# Designing a nanobody against a Bacteroidales GP-PDE domain-containing protein

The target is a GP-PDE domain-containing protein from Bacteroidales.

Target sequence: MKKKLTLIYLTGLLTISITNVNAQPKVVAHRGHWDTEGSAQNSIRALIKADSIKCDACEFDVWLTADKQLVVNHDNTINGYEIETTSSNTILSQKLKNGELLPSLSQFLDVAKLLTVDLVLEIKPHKNRKHEAEAVNMVLNMVQEKGLENRTSYITFSRNAFDELVKQTKRPILYLNGVAPDVLKSIGGTGADYHINVFKKNPEWIKQLHNLGLEVNIWTVSDPEGIQWCIDNGADYITTNNPELVQKMIKEHYK

Starting nanobody, numbered sequentially like the target: QVQLQESGGGLVQAGGSLRLSCTASGRNISTLPAGWFRQAPGKDREFVAAINASGNSPDNAGSVKGRFTISRDNAKNTVYLQMNSLKPEDTAVYYCAALMRLYYDLSEIDVYWGQGTQVTVSS

Modelled complex:
């Protein structure tokens, strides 16, 4: 929390007041910058758009197909096909809402090498624990082989995937399930990436997480009241479907 | 829509040099980042090098650092890859990629790929 020194002079007395101003949060484009013309969630276009408007990071979602190919998509299905049990030839031939083909992780990361935006990679919960562990291993290997390790942070809802990440990387790992700060510290992650309602019900948790050396990312916050709440309560990151509004509000607040 | 055109590939002996060029017909590639990627048989495509719009911040993969130099001549609308001290493991198809603004909507950016040029390094 940054301190602001305000000098007040009242009736011949000098009064010094100190107010705390929270550090400026970073903006994470949820599934890329998808909610604009010509874009779609988790698309190559959404990644490029997040970079072009200078988001701090682009968040995206990763699945492993039946034949062990990494693909980018939020839901466990696309056009009725269950990703975990379908071949990559079928999955990668599916079109997104903007007409793009569903990207492989390899394609997505190749484009990221031309960009400067940081990456928040969500490993989705897989039904089969062995398949999920393979997904974690393959993601970490591919990110390293593409030269993107220093720009990539990892998030997951799966405790199994989380534990595999903690074992295998020193990069930021944030847990998506809203456990208490001392519990999160004990399981070895680097931060909390929780729904805004978890923090609204437990407003002291942000400060407790910071006191434990843990980062705070808050999702999915796209309305003015929620954005202002995140700014006022010391979020390190705001994950949003409306990155331009978040950027505008931050600029106005830290003017 | 727009195609990038690579040139300069071919057969070369180990220790030799090649210079790859990449241009875009009818489009300006000089205002945004561009890069080179390669794909060897049976392997996934890998990053080789990238360069910012002004050309003053190159980024090279560790496997080619010190041997390959990416550059650009924005007046000629061209991106180059100078490949020195070539090794047999550099044998691959090399792809140019560039970010470009859509000329009918300059607020929009997309990525464009070339069809690739073969580089073969004999021992």
């Amino acid at each position: 929390m940054k301190k602001k020194l305000t000098l007040i002079y009242l009736t011949g007395l000098l009064t010094i007041s100190i107010t705390n101003v929270n550090a400026q949060p970073k903006v994470v484009a949820h599934r890329g910058h998808w909610d604009t013309e010509g874009s779609a969630q988790n698309s190559i276009r959404a990644l490029i758009k997040a970079d072009s408007i200078k988001c701090d990071a682009c968040e995206f979602d990763v699945w492993l197909t039946a034949d062990k190919q990494l693909v980018v998509n939020h839901d466990n299905t696309i056009n009725g096909y269950e990703i975990e049990t379908t071949s990559s030839n079928t999955i990668l031939s599916q079109k997104l809402k903007n007409g793009e083909l569903l990207p492989s992780l390899s394609q997505f990361l190749d484009v990221a090498k031309l960009l400067t935006v940081d990456l928040v990679l969500e490993i989705k919960p897989h039904k089969n624990r062995k398949h999920e562990a393979e997904a974690v291993n393959m993601v970490l290997n591919m990110v390293q082989e593409k030269g993107l390790e220093n720009r990539t942070s990892y998030i997951t809802f799966s405790r199994n995937a989380f534990d595999e990440l903690v074992k295998q990387t020193k990069r930021p790992i944030l847990y998506l399930n809203g456990v208490a700060p001392d519990v999160l510290k004990s399981i070895g992650g680097t931060g909390a990436d929780y729904h805004i309602n978890v923090f609204k019900k437990n407003p002291e948790w942000i400060k407790q997480l910071h006191n434990l050396g843990l980062e705070v990312n808050i999702w999915t916050v796209s309305d003015p009241e929620g954005i202002q709440w995140c700014i006022d309560n010391g979020a390190d990151y705001i994950t949003t479907n409306n990155p331009e509004l978040v950027q505008k509000m931050i600029k106005e607040h830290y003017k | 829509q727009v195609q990038l055109q690579e040139s300069g590939g071919g057969l070369v002996q180990a220790g030799g040099s090649l210079r790859l060029s990449c241009t875009a017909s009818g489009r300006n590639i000089s205002t945004l980042p561009a890069g080179w990627f390669r794909q060897a048989p049976g392997k996934d495509r890998e990053f080789v090098a990238a360069i910012n719009a002004s050309g003053n911040s190159p980024d090279n993969a560790g496997s080619v650092k010190g041997r390959f130099t990416i550059s650009r001549d924005n007046a000629k609308n061209t991106v180059y890859l100078q490949m020195n001290s070539l090794k047999p493991e550099d044998t691959a198809v090399y792809y140019c990629a560039a970010l470009m603004r859509l000329y009918y909507d300059l607020s929009e950016i997309d990525v464009y790929w070339g069809q690739g040029t073969q580089v073969t390094v004999s021992s």

The structures and binding effects described here may be plausible, but all are computed rather than measured.

## CDR3 and the target helix around I48

The first design makes the mutation L102Y in the binder's CDR3 loop, where the leucine only grazes target R45. Relative to the starting parent, it is predicted to bind worse and is dropped. The tyrosine forms a hydrogen bond to target R45, but that bond may not repay the cost of accommodating a larger ring and displacing water from both partners.

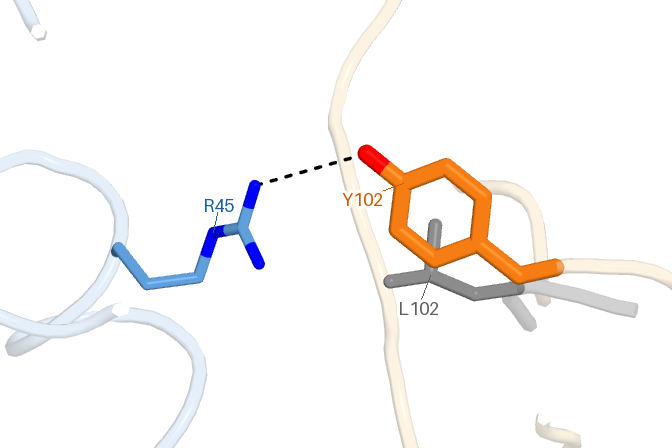
L102Y beside target R45, with the old side chain gray, the new one orange and the target residue blue. Here and below, any dashes link polar atoms that lie close in one sampled model; the discussion ignores those that don't recur across predictions.

The next mutation, I109P, replaces a CDR3 isoleucine that rests against I48 on a target helix. Predicted affinity falls sharply, and the parent stays. The proline finds no lasting contact, binder E108 loses its salt bridge to target K49, and binder V111 leaves target I48. Binder R101 now pairs with target D51, and binder D110 lies against target R45 and I48, apparently without compensating. Proline's constrained backbone probably reshapes this stretch of the loop.

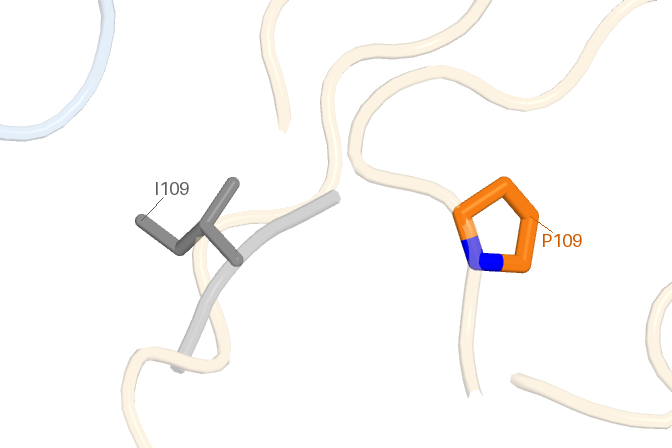
I109P, with the parent laid onto the new pose.

Binder V111, also in CDR3, touches the same target I48. With V111I, affinity is expected to drop steeply, so valine is kept. The model cannot place this design reliably, leaving no new contacts to interpret. Isoleucine adds just one methylene group, which suggests very little spare room here.

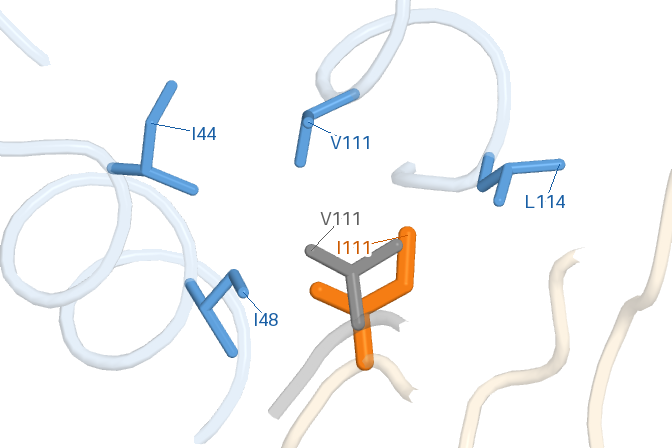
Binder V111I among target I44, I48, V111 and L114.

L106P alters a CDR3 residue that has no consistent contact with the target. This design has higher predicted affinity and becomes the new parent. The proline makes no consistent contact either, so direct interactions do not explain the gain. It may restrict the loop to shapes suited to binding.

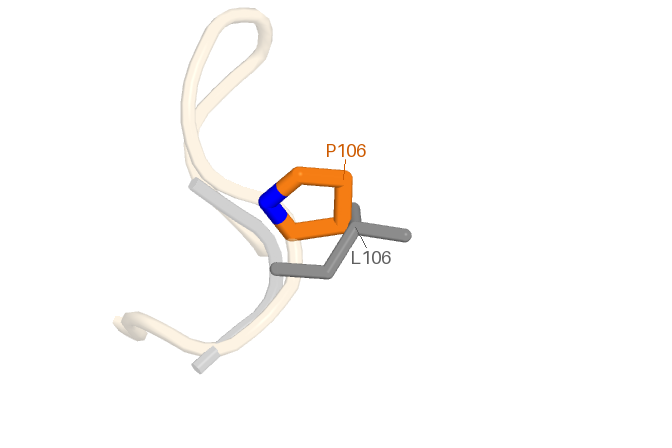
L106P in the binder's CDR3.

## The hydrophobic surface between target I48 and L114

Binder L99, near the start of CDR3, lies against target L114 and L115, where a helix gives way to a loop. The prediction for L99W is a large loss of binding, and the L106P parent stands. No dependable bound arrangement emerges. The rigid indole is probably too bulky for a space that accommodates leucine.

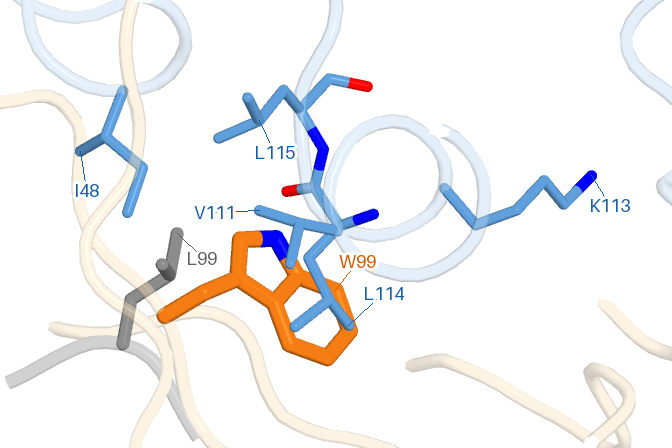
L99W laid onto the parent's pose, near target I48, V111, K113, L114 and L115.

L99A shortens the same leucine, the partner of target L114 and L115, to a methyl group. Compared with the parent, it is predicted to bind worse and is set aside. Alanine only brushes target L114, and binder E108 and I109 lose their polar links to target R45. New contacts appear from binder P33 to target L114, binder F47 to target K146, and the binder I109 backbone to target S52. These seem a poor substitute for burying the leucine.

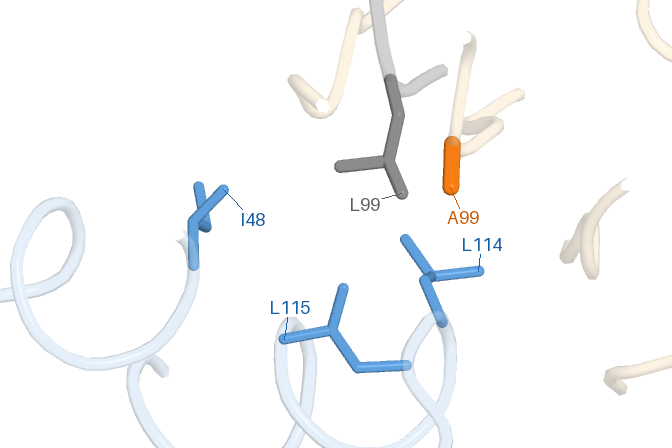
L99A with target I48, L114 and L115.

In the current parent, binder I109 touches target I48 with its side chain and hydrogen-bonds to target R45 through its backbone. Following I109V, predicted affinity is roughly maintained, and the parent keeps its isoleucine. Valine still meets target I48, although the backbone bond is gone. The hydrophobic contact therefore appears to matter more than that hydrogen bond.

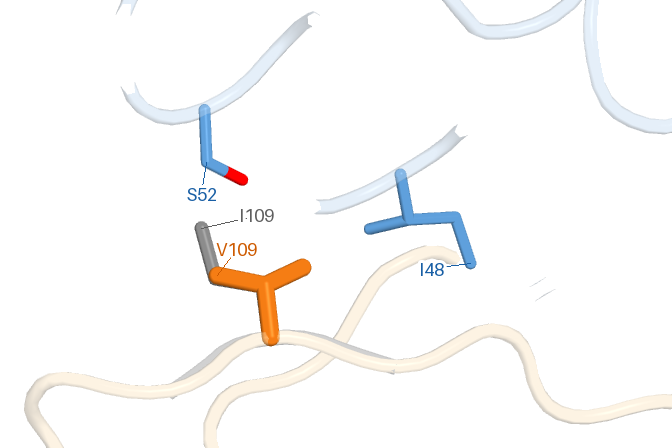
I109V with target I48 and S52.

Binder V111 sits against both I48 and V111 of the target in this parent. With V111W, affinity is expected to decrease greatly, and the mutation is discarded. The design has no trustworthy placement on the target. Both isoleucine and tryptophan now point to a tight size limit that added hydrophobicity cannot overcome.

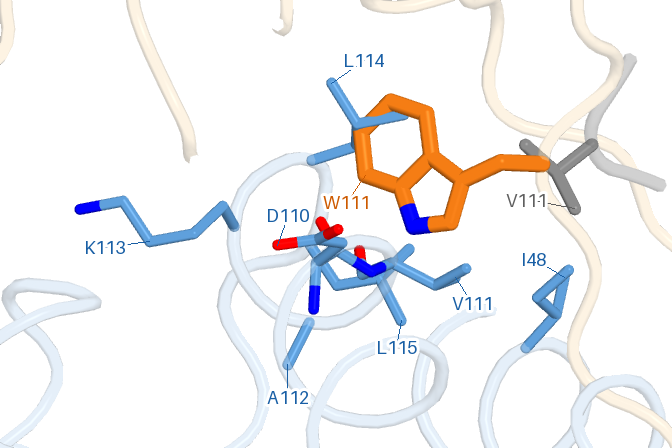
Binder V111W laid onto the parent's pose, with target residues including I48, V111 and L114.

I109L moves the branch point of the binder residue that contacts target I48 and bonds to target R45. Its predicted affinity is lower than the parent's, so it is not carried forward. Leucine keeps the backbone hydrogen bond but loses target I48. Binder V111 moves from target I48 to L114, binder L99 loses target L114, and binder E108 loses its salt bridge to target R45. Since valine is tolerated, the site seems to prefer a side chain that branches at the β-carbon, next to the backbone.

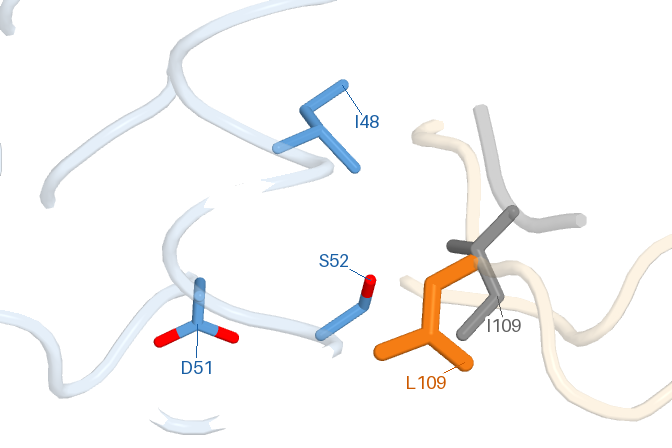
I109L with target I48, D51 and S52.

L99V puts a shorter, β-branched side chain in place of the binder leucine touching target L114 and L115. The prediction is much weaker binding, and leucine stays. Valine only skims target I48, L114 and L115. Like alanine, it probably lacks the reach, and its early branch may also fit awkwardly, although the contacts do not explain why it fares worse than alanine.

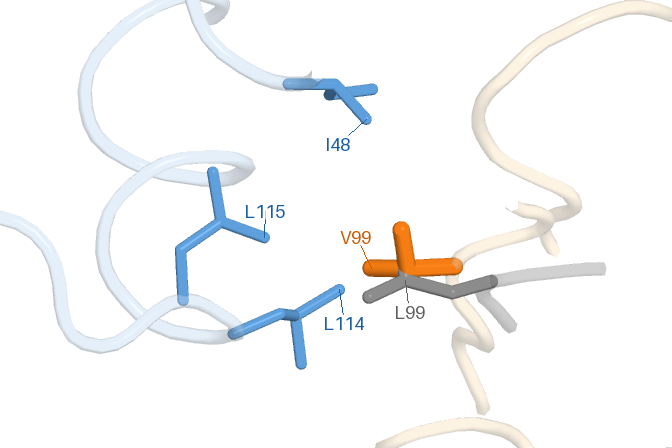
L99V with target I48, L114 and L115.

## Charged residues and their neighbors

D59K reverses the charge of a binder CDR2 residue that forms a salt bridge with target K113. Relative to the parent, it is predicted to bind about the same, and the aspartate is retained. The lysine loses the bridge and sits near the positively charged target R151. That this costs so little suggests a site where water screens the charges.

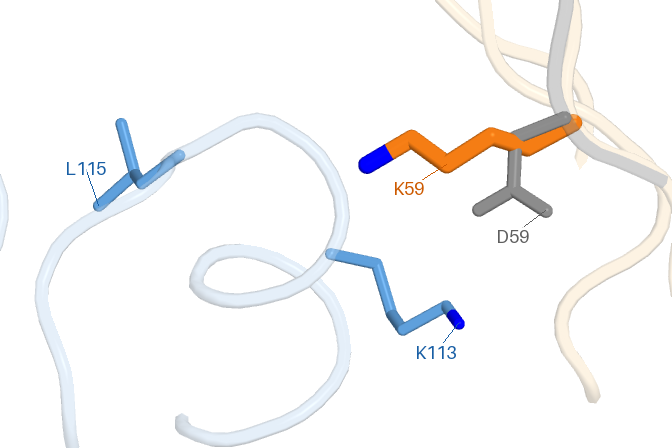
D59K with target K113 and L115.

E108I replaces the binder's CDR3 glutamate that forms salt bridges with target R45 and K49. Predicted affinity increases, and L106P+E108I becomes the parent. The isoleucine nestles against target R45 and the target loop residue G38. Meanwhile, binder L99 exchanges target L115 for I48, and binder I109 gives up its backbone bond to target R45. Glycine leaves its backbone accessible and arginine has a hydrocarbon stem, so covering them may be worth more than salt bridges that compete with water. Removing a negative charge near target E37 could also help.

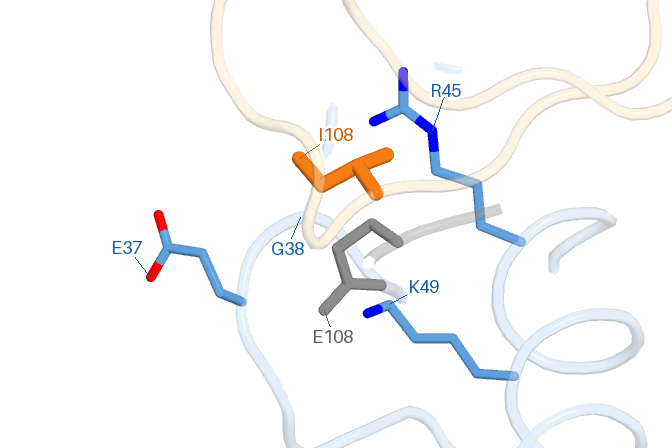
E108I with target E37, G38, R45 and K49.

Binder R101, in CDR3, has no persistent contact with the target in the parent. With R101L, affinity is expected to fall a long way, so arginine remains. The model finds no convincing bound position, and the contacts offer no explanation. The arginine may support the loop's own structure or contribute through longer-range electrostatics.

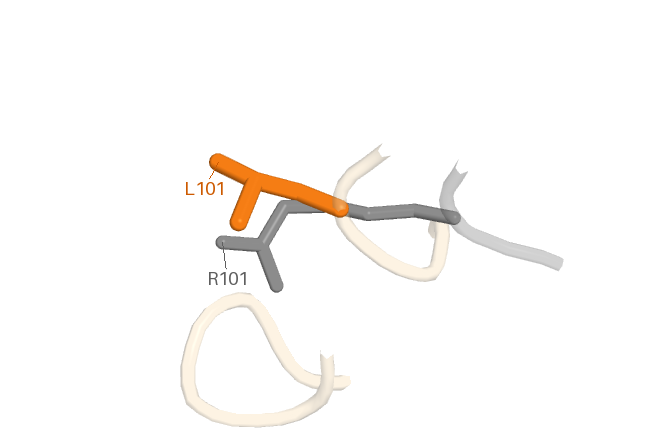
R101L in the binder's CDR3.

I109P now enters the L106P+E108I parent, where binder I109 still rests on target I48. The design's predicted affinity is far lower, and the parent is unchanged. Proline again makes no stable contact, and the nanobody shifts on the target. Binder D110 reaches target I48, but binder F37 and L99 lose target L114, and binder I108 loses target R45. A large loss in both backgrounds suggests that proline itself is unsuited to this position.

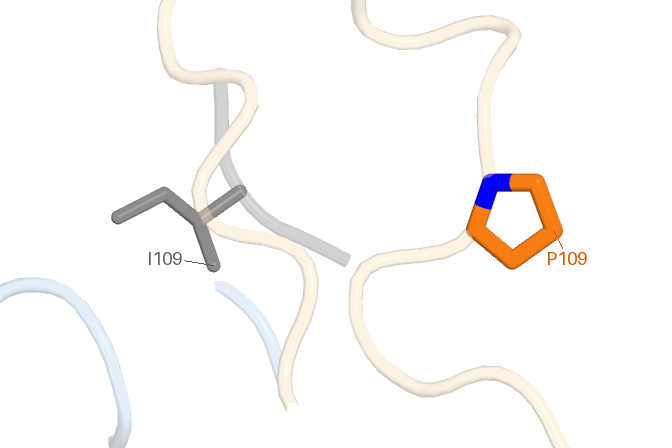
I109P, with the L106P+E108I parent laid onto the new pose.

D110Y changes a binder CDR3 aspartate that lies against target R45 and forms a salt bridge with it, while sitting near the negatively charged target E100. The prediction is greatly reduced binding, and the mutation is left out. Tyrosine still touches target R45 and hydrogen-bonds to it, but the charge pairing is gone. Losing that attraction, or fitting in the ring, probably costs more than any relief from repulsion by target E100.

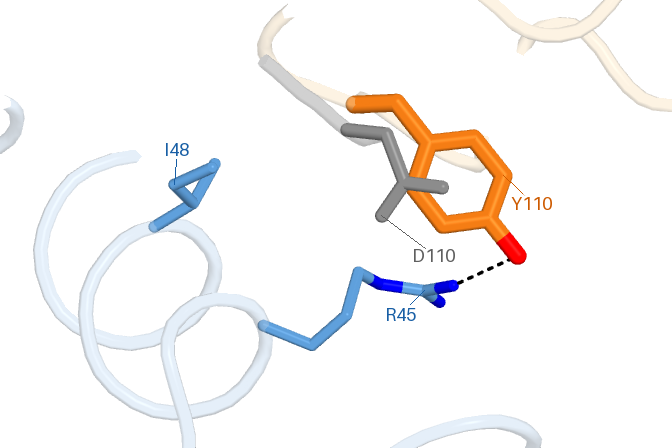
Binder D110Y with target R45 and I48.

## The whole interface

The best design is L106P+E108I, which is predicted to bind far better than the starting nanobody.

Final sequence: QVQLQESGGGLVQAGGSLRLSCTASGRNISTLPAGWFRQAPGKDREFVAAINASGNSPDNAGSVKGRFTISRDNAKNTVYLQMNSLKPEDTAVYYCAALMRLYYDPSIIDVYWGQGTQVTVSS

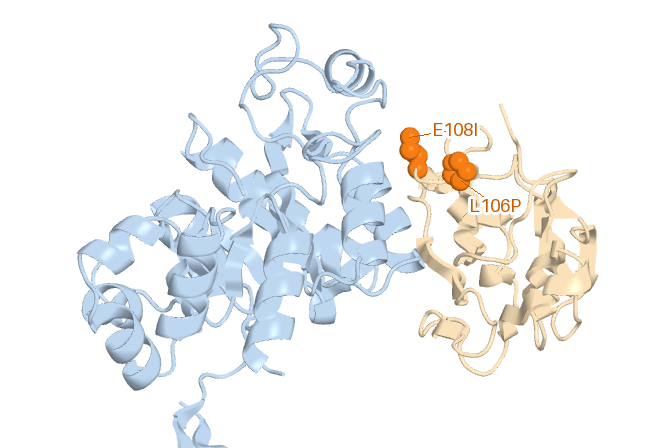
The final complex, with the target pale blue, the binder pale orange and the L106P and E108I side chains as orange spheres.

The predictions favor closely fitted aliphatic side chains across the target's helical surface. Binder position 99 needs the reach of leucine to meet target I48 and L114. Position 109 suits isoleucine or valine against target I48, and position 111 suits valine against target V111. At position 108, isoleucine against target G38 and R45 is preferred to glutamate.

The binder's framework completes the modelled interface, though no mutation tests it. Its F37 contacts target D110 and L114, its F47 lies along target K113, and its R45 forms a salt bridge with target D110 and a backbone hydrogen bond with target K146.

Elsewhere in the binder, the predictions favor aspartate at 110, paired with target R45, while position 59 tolerates either charge. They also favor proline at 106 and arginine at 101, even without steady target contacts. The changes to avoid are enlarging binder V111, shrinking or enlarging L99, placing proline or leucine at 109, placing leucine at 101, and introducing tyrosine at 102 or 110.